# Tuning a nanobody against a bacterial KTSC domain-containing protein

The target is a bacterial KTSC domain-containing protein.

Target sequence: MSEHQQSTEEIKKVDHYLDSGFKIKYVYENLSGMFVEFARQEEVVLLQILTADARKYFSAKLQEQTLLQ

Starting nanobody, numbered sequentially rather than by an antibody scheme: EVQLVESGGGLVQPGGSLRLSCAASRFDLKDYLAYWVRQAPGKGLEWVSEISQDGSTKKYPDSVKGRFTISRDNAKNTLYLQMNSLRPEDTAVYYCAALKLLSDSSGREYLLYRGQGTLVTVSS

Modelled complex:
């Protein structure tokens, strides 16, 4: 899978959770990548983001969430 | 209601030891990858240990490697963290968590359960 294809899929997953009413709760990194916790009521989903483009996209979405709160 | 409940935190002097426990209820922990994360005052979450479903693979960051040991007892539905040679920088609220891979994902999306945490304070 190319990095472009991988970043597109990661971006789609970020959008999927945000469009489904999830909020970004926690972000942390380790050697395996950036990890994002999305929460909706009692449901929490952890997404691993690996590509630079998707990390940049996610950071913009996090800023949007923070400014609207 | 699915629950994870941490216990065993407390006040300990530098160089001391503590054993944390995490009891799972209303789901079988054996089917989940499990880990401990911690949150020091004013800091974000930091991963401190991970263990595979059957206990065969254990992982640690360099900050705790050699000092912390994760284990699980699937028959008792319980996760453990043995913490030795504790330092003041280990002071944090410690959370256990269980992860289940979502079946229609590319292997990077997980359903997560996390407990309420147990406080560990390492201080003279």
């Amino acid at each position: 899978m190319s990095e472009h294809q991988q970043s597109t899929e990661e971006i789609k997953k970020v959008d999927h959770y945000l469009d489904s009413g999830f909020k970004i709760k926690y972000v942390y990194e380790n050697l395996s990548g950036m990890f994002v916790e999305f929460a909706r009521q009692e449901e929490v989903v952890l997404l691993q983001i690996l590509t630079a483009d998707a990390r940049k996209y996610f950071s913009a979405k996090l800023q949007e969430q923070t400014l609207l709160q | 209601e699915v629950q994870l409940v941490e216990s065993g935190g407390g006040l300990v002097q530098p160089g001391g030891s503590l054993r944390l426990s995490c009891a799972a209820s209303r789901f079988d922990l054996k089917d989940y990858l499990a880990y401990w994360v911690r949150q020091a005052p004013g800091k974000g979450l930091e991963w401190v240990s991970e263990i595979s479903q059957d206990g065969s693979t254990k992982k640690y960051p360099d900050s705790v490697k050699g000092r912390f040991t994760i284990s699980r007892d699937n028959a008792k539905n319980t996760l453990y963290l043995q913490m030795n040679s504790l330092r003041p920088e280990d002071t944090a609220v410690y959370y256990c968590a269980a992860l289940k891979l979502l079946s229609d994902s590319s292997g990077r999306e997980y359903l997560l359960y996390r407990g309420q945490g147990t406080l560990v304070t390492v201080s003279s």

All structures here are predicted, and every binding outcome is computed from them rather than measured.

## Trial 1: L102Y/E109L

The predicted outcome of L102Y/E109L for engagement of the target is a large loss. In the parent, here the starting design, E109 in CDR3 forms a salt bridge with target K13 and a hydrogen bond with target Y17, while binder L102 only grazes target Y17 and V45. The variant cannot be placed reliably on the target. Leucine can make neither polar bond, a likely cause, although the bulkier tyrosine may contribute.

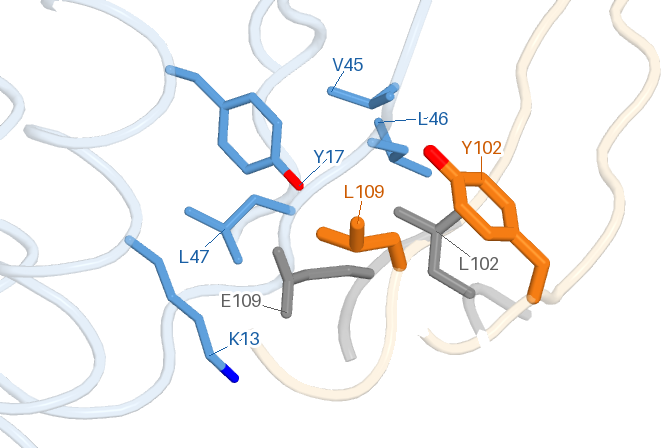
L102Y/E109L near target K13, Y17 and V45, with old side chains in gray, new ones in orange and target residues in blue. Throughout, dashed lines are the polar contacts of just the one model drawn; the text counts only contacts that most of the models share.

## Trial 2: S105N/E109D

If S105N/E109D is engineered into the binder, the target is expected to find it a tighter partner. D109 keeps the glutamate's bonds to target K13 and Y17 and its contact with target L47, using a side chain one carbon shorter. Binder position 105, also in CDR3, stays peripheral, trading a faint contact with target K13 for faint ones with M1 and E9. Both changes are carried forward.

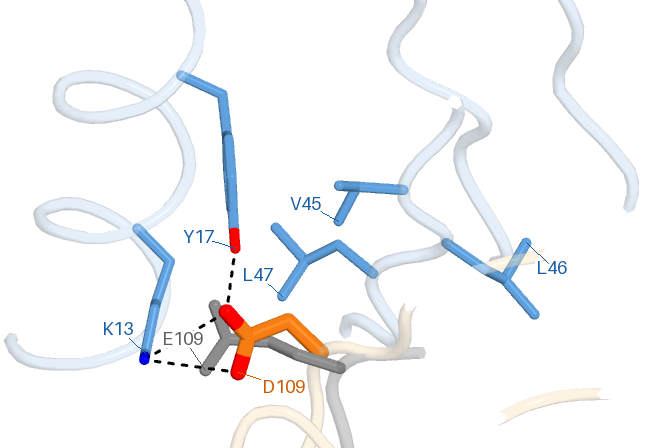
E109D beside target K13, Y17 and L47.

## Trial 3: N105S

Swapped into the parent, N105S leaves predicted binding about the same. The restored serine has no steady partner, where asparagine brushed target M1 and E9, and binder R108 gains a hydrogen bond to target Q48. Since this variant differs from the start only by E109D, the aspartate appears to account for the previous gain, perhaps because a shorter side chain gives up less freedom on binding. The parent keeps N105.

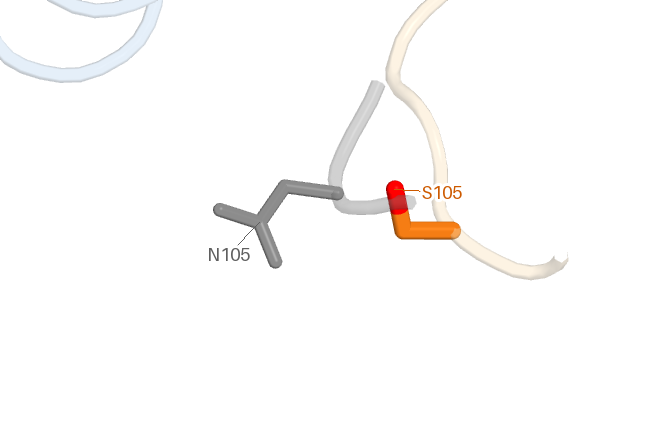
N105S, with the old binder laid onto the new pose and no target residue close enough to draw.

## Trial 4: R108D/D109M

The prediction for R108D/D109M: strongly affinity-reducing. In the parent, R108 in CDR3 lies against target Q48, and their backbones share a hydrogen bond. The variant yields no trustworthy complex. Methionine removes the charge that pairs with target K13, and an aspartate at 108 could be repelled by nearby target E10, but the two effects cannot be separated.

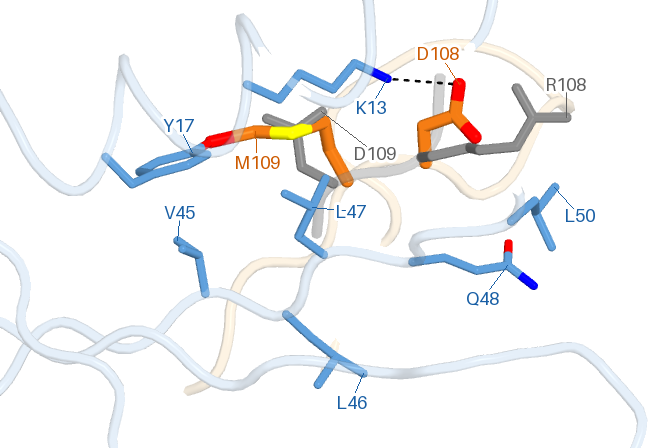
R108D/D109M near target K13, Y17, Q48 and L50.

## Trial 5: R108M/D109M

After R108M/D109M, modelled affinity for the target is far lower than the parent's. Again no dependable binding arrangement emerges, even with a neutral residue at binder position 108. Charge repulsion there cannot explain both results. Suspicion falls on what the two trials share: the loss of the arginine and of the acid that bonds to target K13 and Y17.

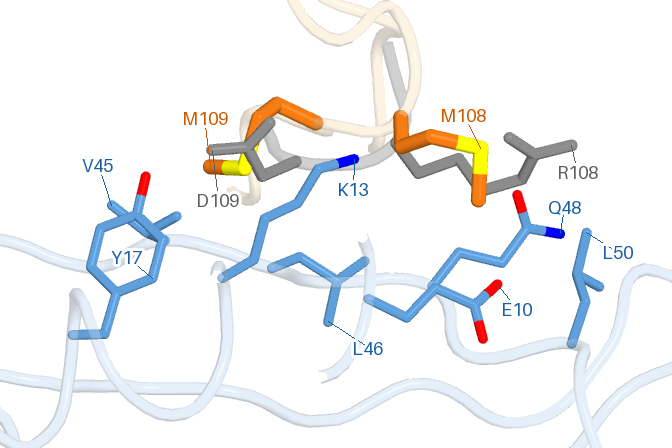
R108M/D109M near target E10, K13, Y17 and Q48.

## Trial 6: D109S/L112M

Following D109S/L112M, predicted affinity decreases relative to the parent. M112 in CDR3 preserves the leucine's contacts with target E37, V44 and L46, including the backbone hydrogen bond to V44. S109 still meets target L47 but loses K13 and Y17. Binder S103, N105 and S106 pick up hydrogen bonds to that lysine, yet these neutral partners seem a poor substitute for a carboxylate. The methionine may also carry a cost.

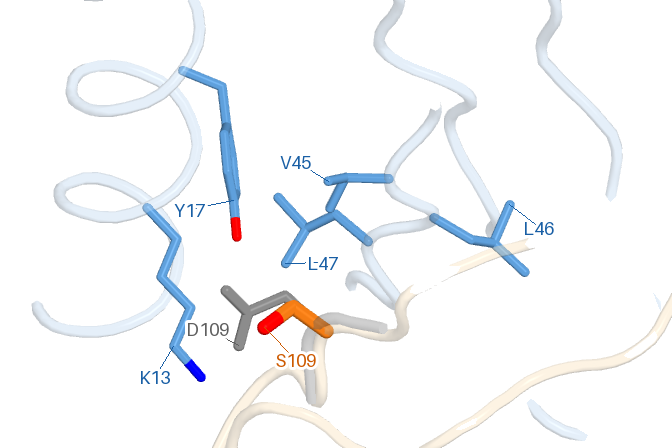
D109S beside target K13, Y17 and L47.

## Trial 7: L99Y

For engagement of the target, the computed result of L99Y is a loss. This CDR3 position rests against target L46 with either side chain, so the contacts alone do not explain the result. A rigid aromatic ring may fit that hydrophobic spot less well than leucine does.

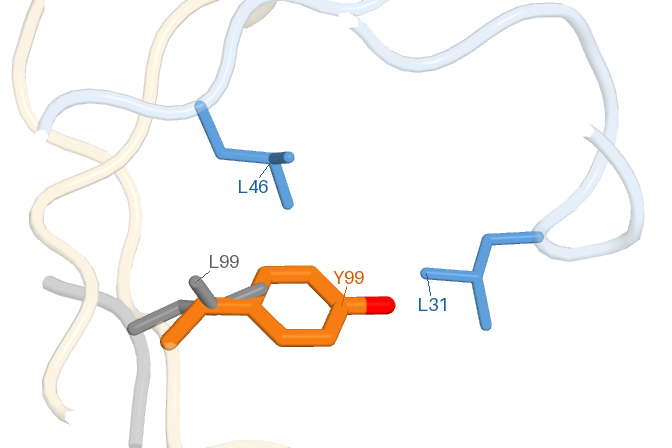
L99Y beside target L31 and L46.

## Trial 8: L99N

With L99N built in, the target is predicted to find the binder a looser partner. Asparagine still reaches target L46, but offers a polar amide to a nonpolar side chain. Binder D109 loses touch with target L47, while binder R108 gains a salt bridge to target E10 and framework R114 meets target Y26. Together, the two substitutions suggest that leucine's shape and hydrophobicity both matter, and L99 stays.

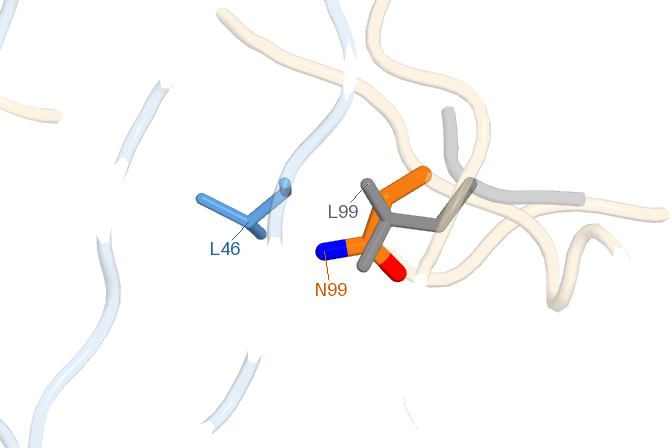
L99N beside target L46.

## Trial 9: N105L/L111I

Introduced into the parent, N105L/L111I severely impairs modelled binding. Both CDR3 residues make only glancing contacts beforehand, N105 with target M1 and E9, and L111 with target E43 and V44. The variant has no reliable placement, which such light contacts do not explain. An exposed leucine at 105 or a beta-branched isoleucine at 111 might disturb the loop's shape.

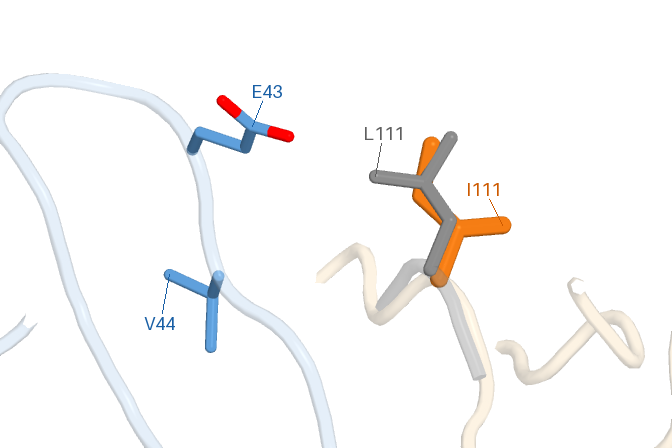
L111I beside target E43 and V44.

## Trial 10: R108G

R108G is computed to be affinity-reducing. Glycine keeps the backbone hydrogen bond to target Q48 but has no side chain to lay against it. New contacts, from the backbone of binder G107 to target K13 and from binder R114 to target Y26, do not make up the difference. Lost packing, lost charge or a floppier loop could each be responsible.

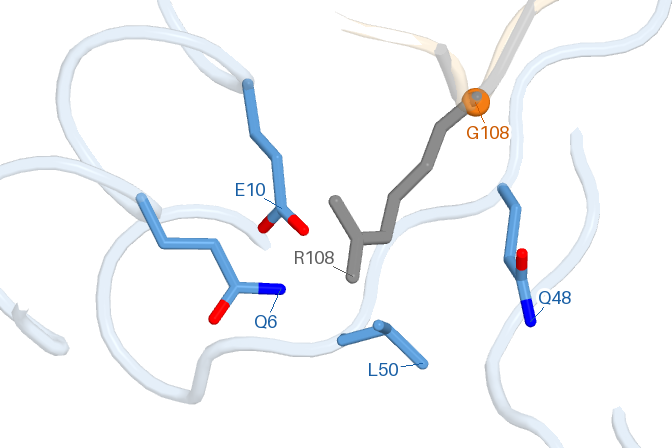
R108G near target Q6, E10, Q48 and L50.

## Trial 11: Y35T/L101P

After Y35T/L101P, predicted affinity for the target is higher. Y35 in CDR1 gives up its hydrogen bond to target Y28, and threonine makes no lasting contact in its place. Position 101 in CDR3 has no steady target partner before or after, so the contacts leave the gain unexplained. Proline may stiffen the loop, or the smaller threonine may let it settle differently. Neither can be credited alone, and both enter the parent.

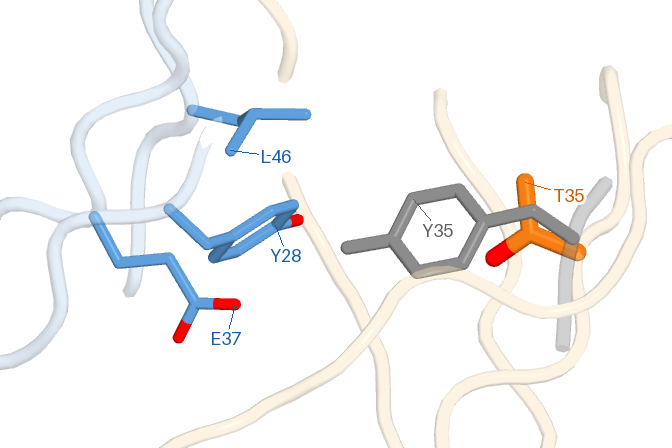
Y35T near target Y28, E37 and L46.

## Trial 12: Y110Q

With the new parent as reference, computed affinity following Y110Q decreases sharply. Y110 in CDR3 both forms a backbone hydrogen bond with target L46 and presses against that residue. Glutamine retains the bond and loses the packing. This single change suggests that backbone pairing is not enough here, and that covering the target leucine with a broad ring matters greatly.

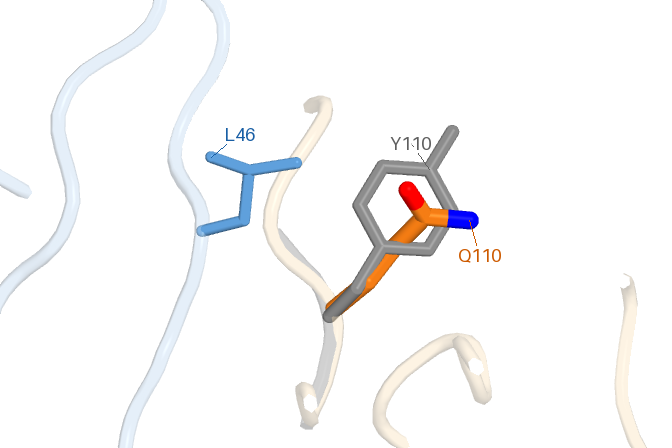
Y110Q beside target L46.

## Trial 13: D104Y/L112W

The modelled effect of D104Y/L112W on engagement of the target is a large loss. In the parent, D104 in CDR3 makes its own salt bridge to target K13, and binder L112 nestles among target E37, V44 and L46. No convincing complex is predicted for the variant. Tryptophan may be too large for that site, and tyrosine cannot replace the charge; either could be decisive.

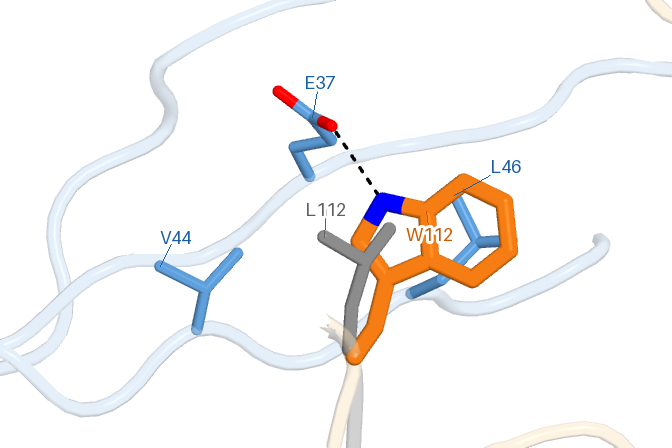
L112W beside target E37, V44 and L46.

## Trial 14: L102E/D109V

If the binder carries L102E/D109V, the target is expected to find it a much looser partner. E102 skims target Y17 and V45 much as leucine did. V109 still touches target K13 and Y17, but without the salt bridge, the hydrogen bond or the contact with target L47. This fits a need for an acid at 109, although placing a charge near target V45 could also hurt.

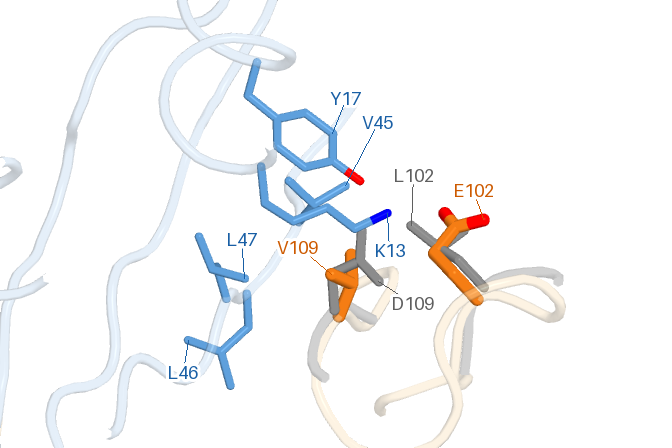
L102E/D109V near target K13, Y17, V45 and L47.

## Trial 15: G107P

Swapped into the parent, G107P boosts predicted binding to the target. Glycine at this CDR3 position scarcely reaches target K13, whereas proline sits against the helical target residues E9, E10 and K13. Binder R108 stops leaning on target Q48 and L50, but the trade is favorable. The proline ring probably adds contact surface while restraining the loop, and it is carried forward.

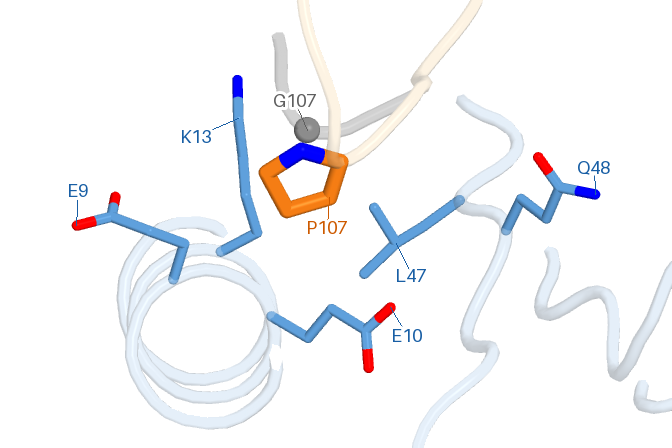
G107P beside target E9, E10 and K13.

## Trial 16: R108S/L111T

The prediction for R108S/L111T: markedly affinity-reducing. S108 keeps the backbone bond to target Q48 and adds a hydrogen bond to target K13. T111 retains only a slight contact with target V44, where leucine also brushed E43 and V45. Meanwhile, binder P107 loses its seat on target E9, E10 and K13, suggesting that one or both changes shift the loop.

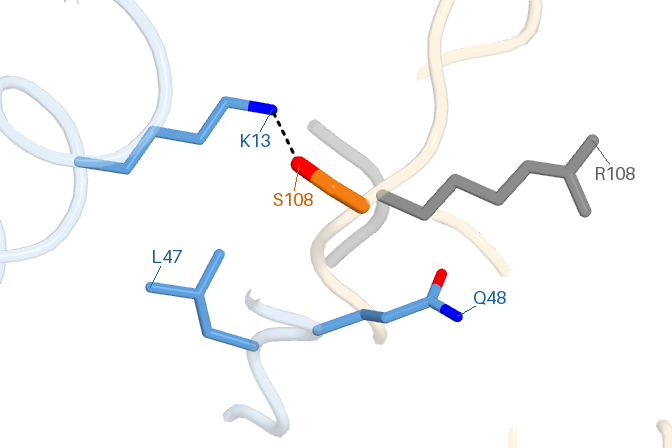
R108S beside target K13, L47 and Q48.

## Trial 17: D109M/Y110I

After D109M/Y110I, expected affinity is far lower than the parent's. The variant's position on the target is too uncertain for contacts to be read. The pair removes both the acid that engages target K13 and Y17 and the ring that covers target L46. Earlier trials point to each as important, but their shares of this loss are unknown.

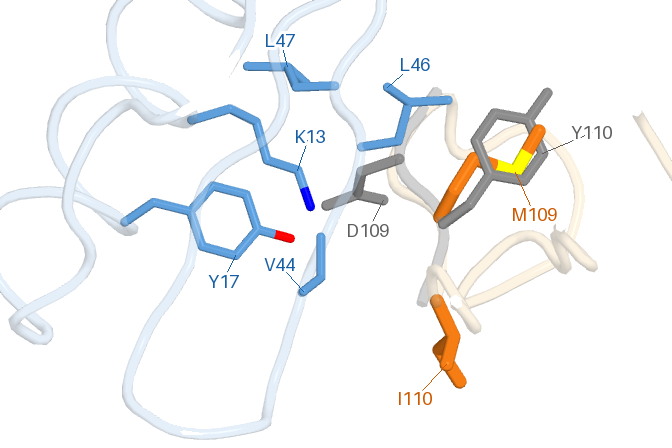
D109M/Y110I laid onto the earlier design's pose, near target K13, Y17 and L46.

## Trial 18: L102I/L111V

Against the parent, modelled affinity following L102I/L111V decreases steeply. I102 makes firmer contact with target V45, while V111 only grazes target V44. Binder R108 gains a salt bridge to target E10 and contact with L50, but binder P107 again loses its hold on the target helix. All three variants with a beta-branched residue at 111 fare much worse, hinting that leucine supports the loop's shape, though each includes a second change.

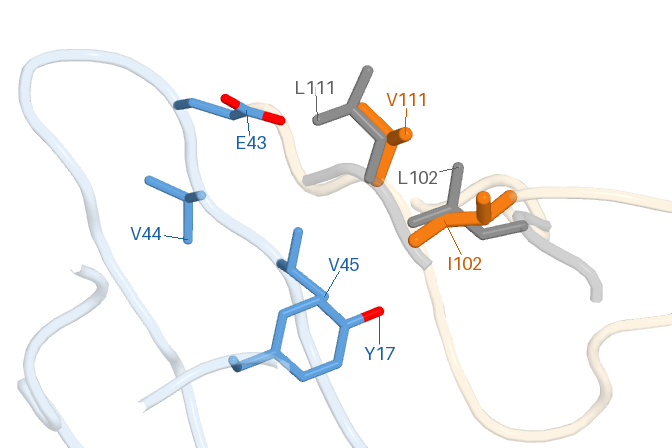
L102I/L111V near target Y17, E43, V44 and V45.

## Trial 19: P107H

The predicted outcome of P107H for engagement of the target is a loss. Histidine finds no stable partner where proline met target E9, E10 and K13, and renewed contact between binder R108 and target L50 does not compensate. Proline outperforms both a smaller and a larger residue, so its compact, constrained ring seems to be what counts. The parent keeps P107.

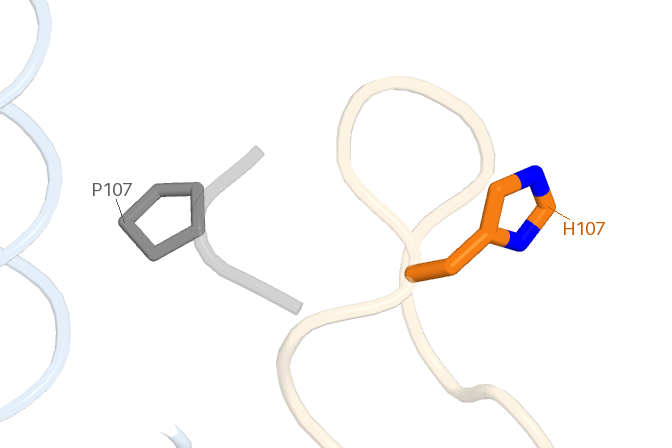
P107H, with the old binder laid onto the new pose and no target residue near enough to draw.

## The resulting design

The best design is the one from trial 15, carrying Y35T/L101P/S105N/G107P/E109D. It is predicted to bind far better than the start, with moderate confidence in the modelled interface.

Final sequence: EVQLVESGGGLVQPGGSLRLSCAASRFDLKDYLATWVRQAPGKGLEWVSEISQDGSTKKYPDSVKGRFTISRDNAKNTLYLQMNSLRPEDTAVYYCAALKPLSDNSPRDYLLYRGQGTLVTVSS

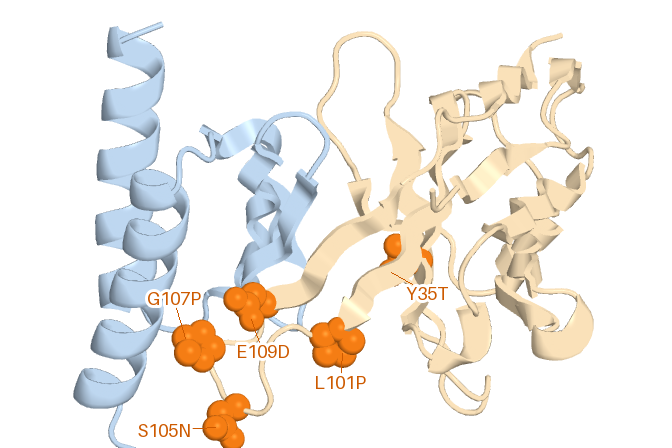
The whole final complex, with the target in pale blue, the binder in pale orange and side chains that differ from the start as orange spheres.

## What this target wants from a binder

The predictions favor a CDR3 that runs alongside a target strand, with binder positions 108, 110 and 112 making backbone hydrogen bonds to target Q48, L46 and V44, respectively. Binder L99, Y110 and L112 gather around target L46. Leucine is preferred to tyrosine or asparagine at 99, and tyrosine is strongly preferred to glutamine at 110. The framework completes the surface, though no trial varies it: binder L45 meets target Y26 and Y28, binder W47 meets target N30, and binder R114 pairs with target E37.

On the target's helical side, the models favor an acid at binder position 109, preferably aspartate, for target K13 and Y17, and proline at 107 for target E9, E10 and K13. In the binder, arginine does better than glycine at 108, serine and asparagine serve about equally at 105, and T35 and P101 help when introduced together.

The predictions argue against neutralizing binder position 109 or removing the rings at 107 and 110. Less certainly, because the evidence comes from paired changes, they also disfavor beta-branched residues at 111 and replacements for L102, D104 or L112. Even conservative swaps at lightly contacting positions can bring large predicted losses, so the shape of the loop deserves as much care as its direct contacts.